The starting design was a 63-residue minibinder lying with two helices against an outer membrane beta-barrel protein from an unclassified Sulfurospirillum.

Target sequence: MKNKFLSGIFLISSLAMGVNAKDYATDIHIGISSSYIDSENKTAYNMGYGISKTFDNKIFTAVSFDVEYASPRRGSLYGYGVDFKLGYNVWDKLNAYSIVAGKGQSTNGDTAYGFGYGAGVEYPVTQSVAVAVEYKNYNMVSSNIPDYEYEILGLNLKYIF

Starting binder: SAEAMLEMAEILTKVVKKITKILKNSDMADDENVKNIIEQNEKAIDVLEELQEIFEKLIEENQ

The two are predicted to dock like this:
Amino acid sequence: MKNKFLSGIFLISSLAMGVNAKDYATDIHIGISSSYIDSENKTAYNMGYGISKTFDNKIFTAVSFDVEYASPRRGSLYGYGVDFKLGYNVWDKLNAYSIVAGKGQSTNGDTAYGFGYGAGVEYPVTQSVAVAVEYKNYNMVSSNIPDYEYEILGLNLKYIF
Amino acid sequence: SAEAMLEMAEILTKVVKKITKILKNSDMADDENVKNIIEQNEKAIDVLEELQEIFEKLIEENQ
């Protein structure tokens, strides 16, 4: 039973954002980030899918599902997460937002789960392409290893349909 | 690495397909907003499948 729960949470969150909404946009995005586990820096890559809406009063909402890979020196790390973003359209182009998020990640057979928070900005380059910079910090818990903090500072390229 | 990018694209494709199937089978499938999301998701799936092909070729070319 791999991702039915996450798909359901994503769907419900997306619909809850969209009550009386008109202009939904969906996207695929890819990214690269600097990630930190207990001060050890690693490069991470991500690919994700999002749904977003900017309301007439300039409130910005979004939800995304991301998968990530980091290649630490002592082994690969795979993860997945759901982000909820709430913010504001500033100066008619820039979206500035807060993030709350849940994540699961796995290394060498050990699985950790956590919740995080962050912030980001997104700027449209064209009508179909946007660039975003995001910071997130997760508190991660596992049964087999000590709890840890996972930080991400990332750059995303987003294609909007 | 190209292998990791391919695996991520494969996972994401499966997730988007599942979301789309849930939307199509739901009581809300006739809602105009849900129809638009379904249509956009089908385009997103096409893009993700093209990315998989690109990464597969990159892996072959770098062997």

Helix 1 ran from the target's strand residues Y69, V67, F65, M47 and Y49 to its helical residues S7, F10 and L11. Helix 2 met target Y24, T26, I28, Y49 and F161. All structures and binding effects here are computed predictions and may be mistaken.

## Variant 1

A44D replaced a helix 2 alanine that rested against target I28 and F161. In complex with the target, it was predicted to be strongly affinity-reducing. No reliable pose emerged, possibly because a carboxylate is costly to bury between nonpolar side chains.

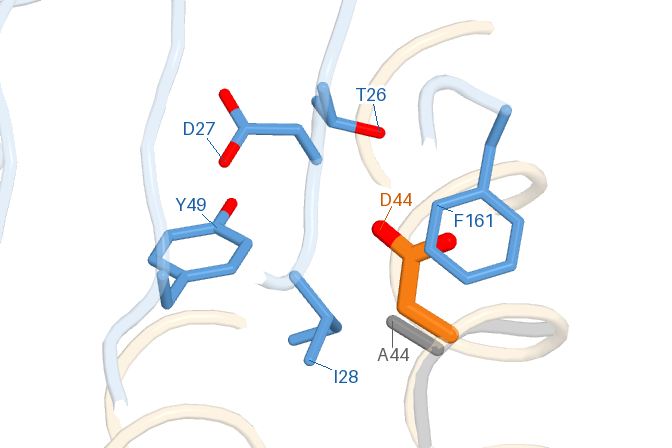
A44D laid onto the earlier pose near target T26, I28 and F161, with the old side chain gray, the new one orange and the target blue. Only one of the repeated predictions is pictured each time, with dashes for its possible hydrogen bonds; the text counts only contacts that most of the models share.

## Variant 2

M8F+Q40R altered both helices. M8 had touched target Y45, N46, V67, E68 and Y69, while Q40 hydrogen-bonded to T26 and contacted F161. The pair was computed to be highly unfavorable. The binder could not be placed with confidence, and either mutation could have been responsible.

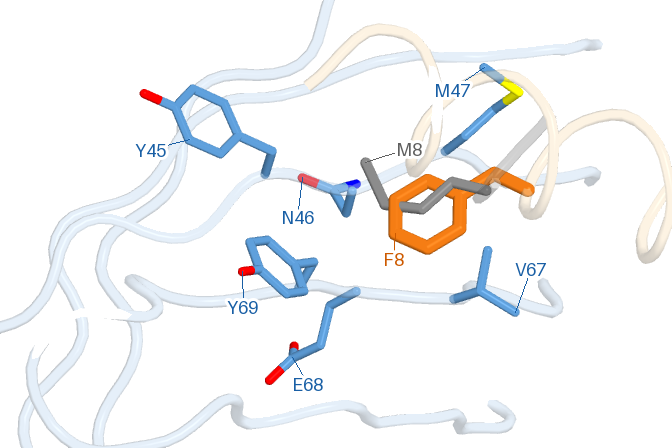
M8F with target Y45, N46, V67 and Y69.

## Variant 3

L12R+V16I changed helix 1, where L12 covered target M47, G48, Y49 and F65, and V16 met Y49. The predicted outcome was a steep decline in binding. No dependable complex was obtained. A charge in this hydrophobic patch seemed the likelier cause, although V16I was not tested separately.

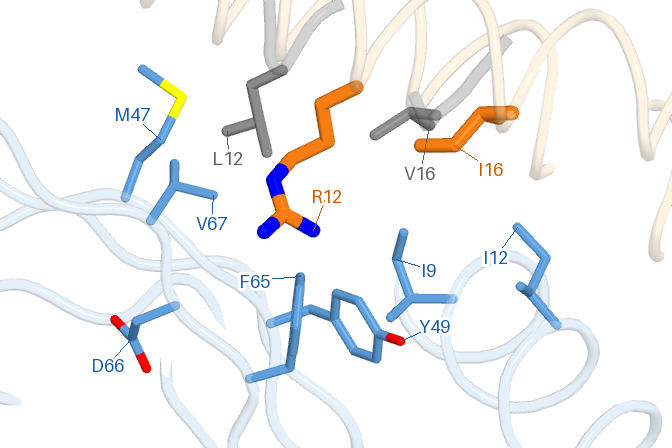
L12R+V16I with target M47, Y49 and F65.

## Variant 4

N41V+K43R replaced an asparagine hydrogen-bonded to target Y49 and a lysine lying against target F161. Bearing both, the binder was expected to bind far less strongly. Its placement was uncertain. Valine cannot make the side-chain hydrogen bond, which may have mattered more than the conservative K43R.

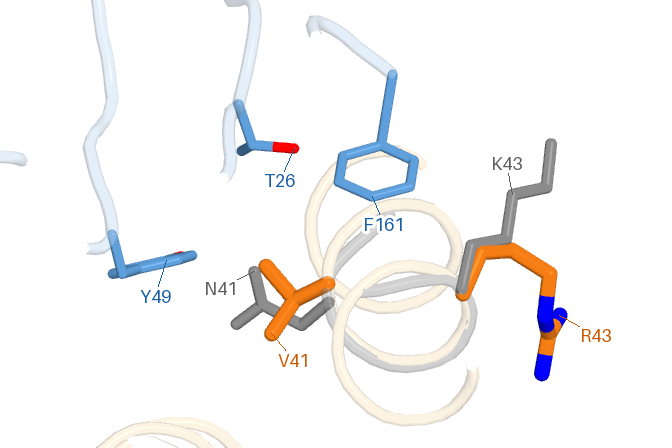
N41V+K43R laid onto the earlier pose, with target T26, Y49 and F161.

## Variant 5

Q40L alone removed the amide that bonded to target T26, including its backbone. In silico, it lowered affinity sharply. With no trustworthy pose, the reason could only be inferred: leucine offers similar bulk but no polar tip.

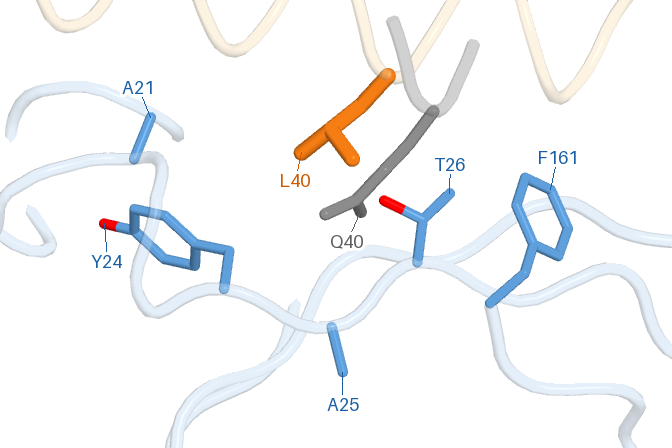
Q40L with target Y24, T26 and F161.

## Variant 6

L23W+F55L exchanged a leucine touching target L11 and a phenylalanine grazing target M47. The variant was predicted to be roughly affinity-neutral. W23 reached target L11, S14 and L15, while L55 made no persistent contact and binder L51 picked up M47. The wider contact brought no net benefit, and the mutations were dropped.

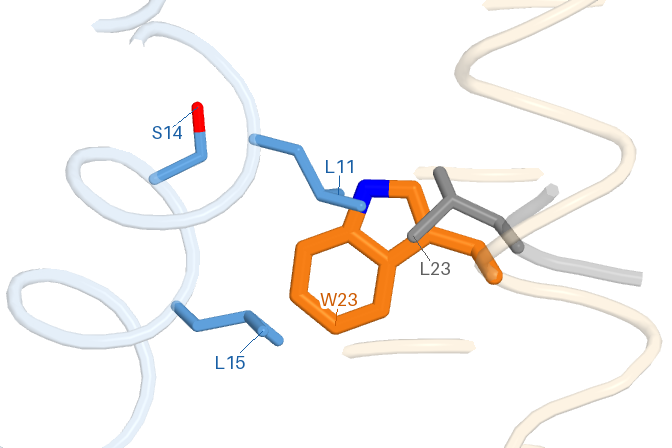
L23W with target L11, S14 and L15.

## Variant 7

Q40Y put an aromatic ring in place of the glutamine beside target T26 and F161. It was computed to be very unfavorable. No convincing pose was found, suggesting that a hydroxyl on a rigid ring could not substitute for a flexible polar side chain.

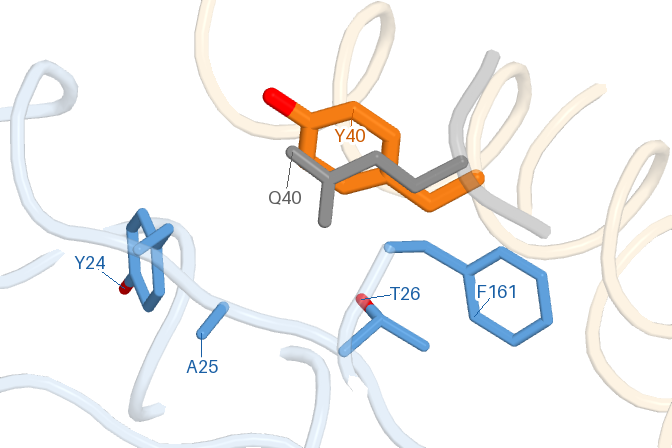
Q40Y with target Y24, T26 and F161.

## Variant 8

E7M replaced a helix 1 glutamate that only brushed target Y78. The predicted outcome was an improvement in binding, and this variant became the running best. M7 settled against Y78, probably because a flexible nonpolar chain suits an aromatic ring better than a carboxylate does.

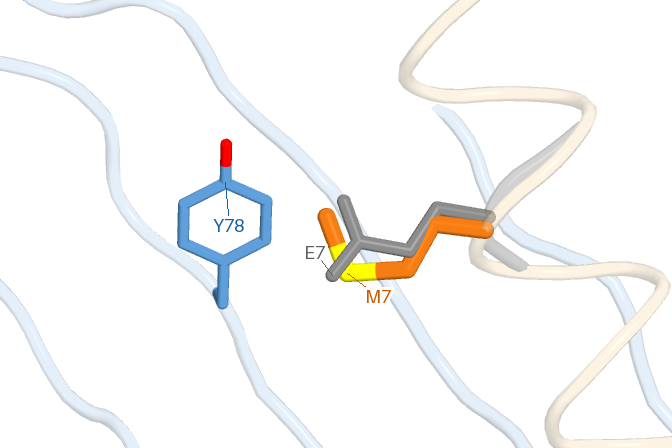
E7M with target Y78.

## Variant 9

N36S+Q40K was added to the E7M design. N36 had no lasting target contact, whereas Q40 bonded to target T26. Bearing these mutations, the binder was expected to bind more strongly, and both were carried forward. K40 hydrogen-bonded to the backbone of target Y24 while lying against T26 and F161; S36 stayed clear of the target. Lysine's slender chain and terminal donor plausibly explained the gain, though its effect was not isolated.

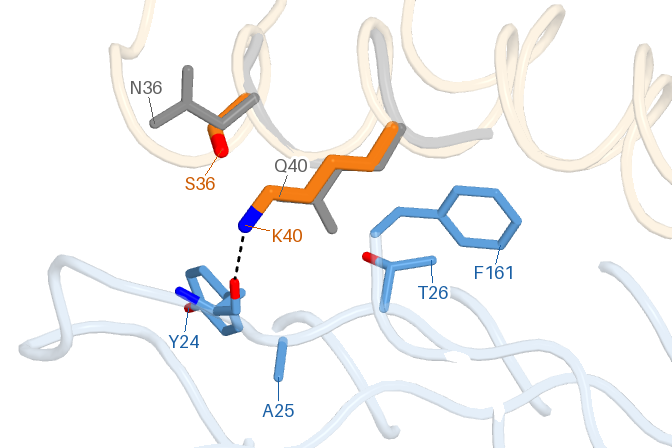
N36S+Q40K with target Y24, T26 and F161.

## Variant 10

I19Q+K40W replaced an isoleucine contacting target S7, F10 and Y49, and the lysine bonded to target Y24. In silico, affinity fell far below that of the running best. Q19 only skimmed target S7, F10 and L11. W40 lay against target A21, Y24 and T26 without the hydrogen bond, and binder N33 lost Y24. New contacts from binder M7, A44 and V47 apparently could not compensate.

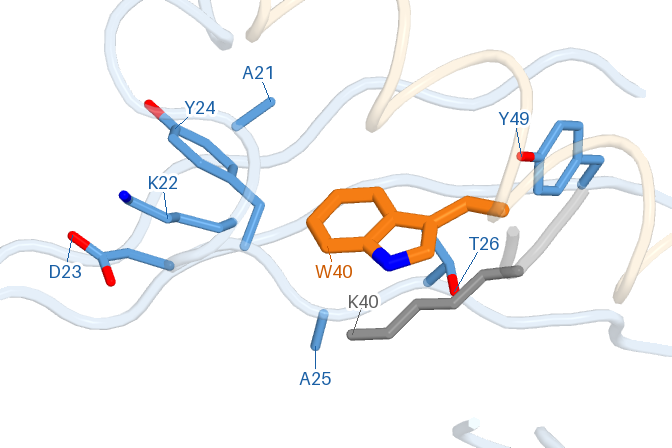
K40W with target A21, Y24 and T26.

## Variant 11

K18G removed a helix 1 side chain that leaned on target K4. It was predicted to be about affinity-neutral and was not kept. G18 scarcely reached target S7, binder I22 gained contact with S7, and binder M5 lost target Y45. The contact between two lysines had probably contributed little.

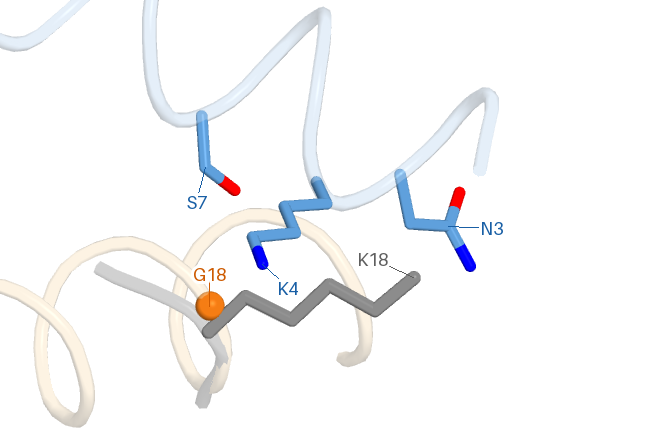
K18G with target N3, K4 and S7.

## Variant 12

K18R+I22V changed the same lysine and an isoleucine that now only grazed target L11. The computed effect was negligible, leaving the running best unchanged. R18 still met target K4 and V22 rested on L11, consistent with conservative exchanges at a tolerant edge.

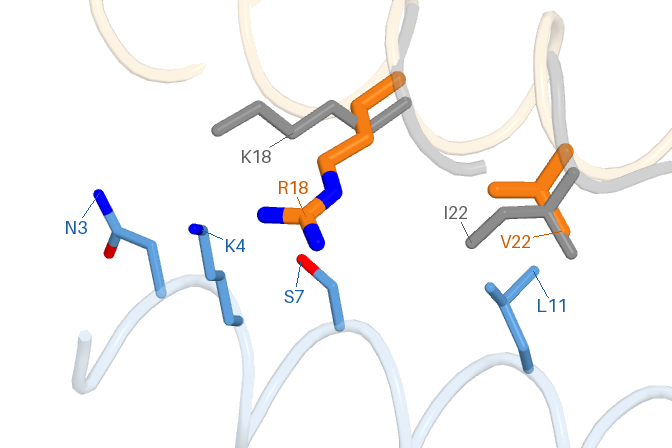
K18R+I22V with target K4, S7 and L11.

## Variant 13

L12A+I37L shortened the leucine over target M47, G48, Y49 and F65 and reshaped an isoleucine touching target Y24. The predicted outcome was a large decline in binding. A12 had no stable contact, and L37 met target I51 instead of Y24. Binder N33 also lost Y24, while V47 gained target I28. A gap left at position 12 was a likely contributor.

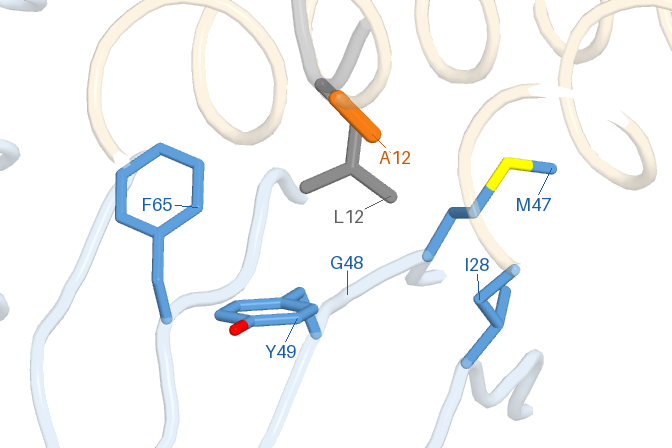
L12A with target M47, G48, Y49 and F65.

## Variant 14

I22V+A44V altered the residue grazing target L11 and the alanine against target I28 and F161. Bearing both, the binder was expected to bind less strongly. The pose moved: V22 met target F10, V44 added target Y49, and binder V47 reached I28, but binder N33 and K40 lost Y24 and F161, respectively. Since I22V had been tolerated alongside K18R, the branched valine at 44 was the likelier cause.

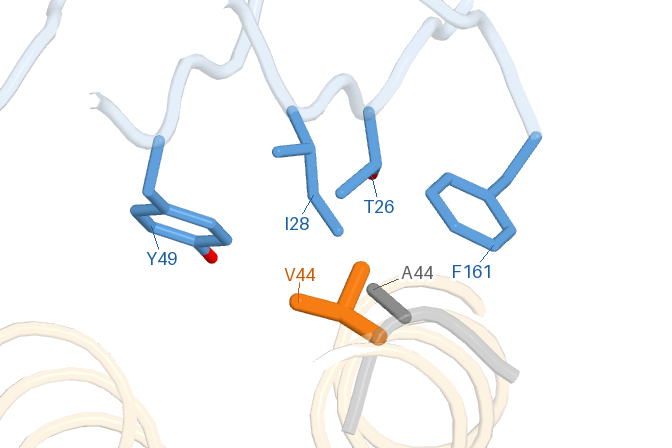
A44V with target I28, Y49 and F161.

## Variant 15

L12A+F55L shortened both the leucine on the target's M47 and F65 patch and the phenylalanine at the fringe of M47. In silico, affinity dropped greatly, and no reliable pose remained. F55L had been tolerated alongside L23W, so suspicion again fell on the loss of L12.

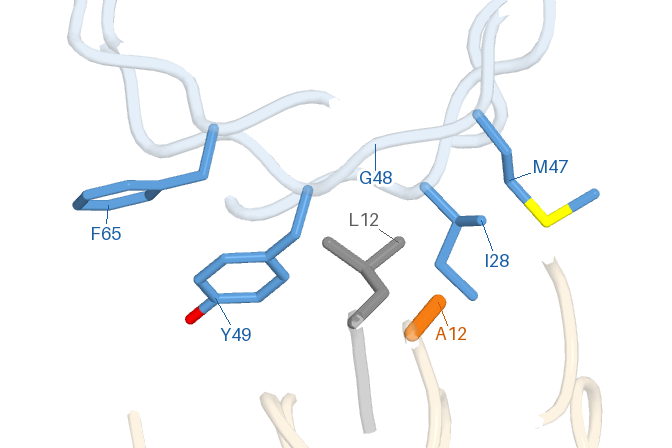
L12A with target M47, G48, Y49 and F65.

## Variant 16

I22G+L23M changed two helix 1 neighbors, of which I22 brushed target L11 and L23 rested on it. The variant was predicted to be affinity-enhancing and became the running best. G22 barely reached target S7 and M23 kept L11, while binder M5 and L12 lost target Y45 and Y49, respectively. These contacts did not explain the gain, and neither mutation could be credited alone.

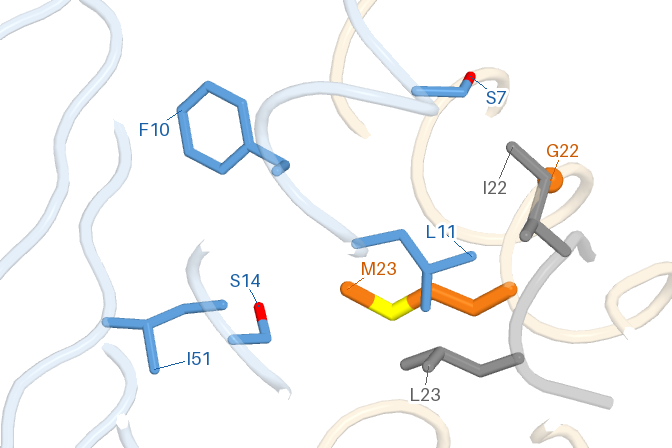
I22G+L23M with target S7, F10 and L11.

## Variant 17

N25D+A44N replaced an asparagine without regular target contact and the alanine against target I28 and F161. The pair had essentially no computed effect and was not retained. D25 stayed off the interface. N44 kept both contacts and hydrogen-bonded to target T26, while binder K40 gained a bond to the backbone of F161. Position 44 thus seemed to accept a neutral amide with a bonding partner, unlike charged aspartate or branched valine.

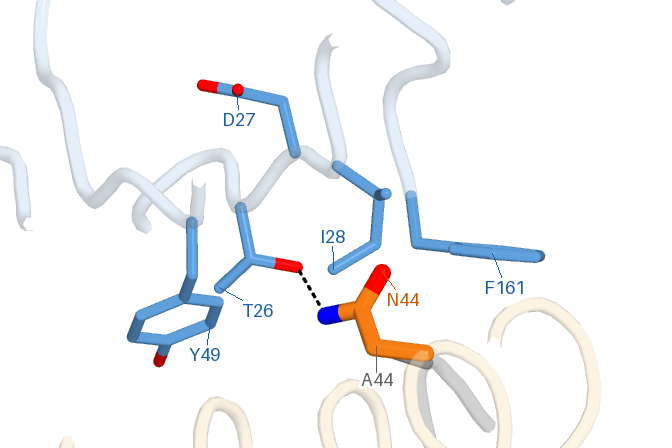
A44N with target T26, I28 and F161.

## The resulting design

The best design overall carried E7M+I22G+L23M+N36S+Q40K. It was predicted to bind far better than the start, with a confidently modelled interface.

Final binder: SAEAMLMMAEILTKVVKKITKGMKNSDMADDENVKSIIEKNEKAIDVLEELQEIFEKLIEENQ

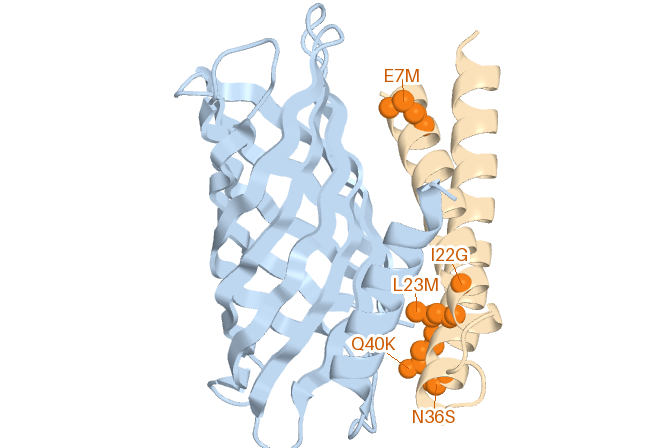
The final complex, with the target pale blue, the binder pale orange and side chains that differ from the start as orange spheres.

## What the predictions favored

On helix 1, the predictions favored nonpolar side chains across the target's strands: methionine at 7 against target Y78, and leucine at 12 over target M47, G48 and F65. Every variant with alanine or arginine at 12 fared much worse. Binder M8 and I19 appeared worth keeping, although each was changed only together with position 40. Positions 18, 22 and 23, beside the target's helix, were more permissive, with G22 plus M23 the preferred combination.

On helix 2, the predictions favored a flexible hydrogen-bond donor at 40, lysine or glutamine, near target Y24 and T26. Leucine and aromatic rings were disfavored there, and arginine fared badly in its one pairing. The bond from binder N41 to target Y49 also seemed worth preserving. Against target I28 and F161, position 44 was best kept as alanine or asparagine, avoiding negative charge and probably beta-branching.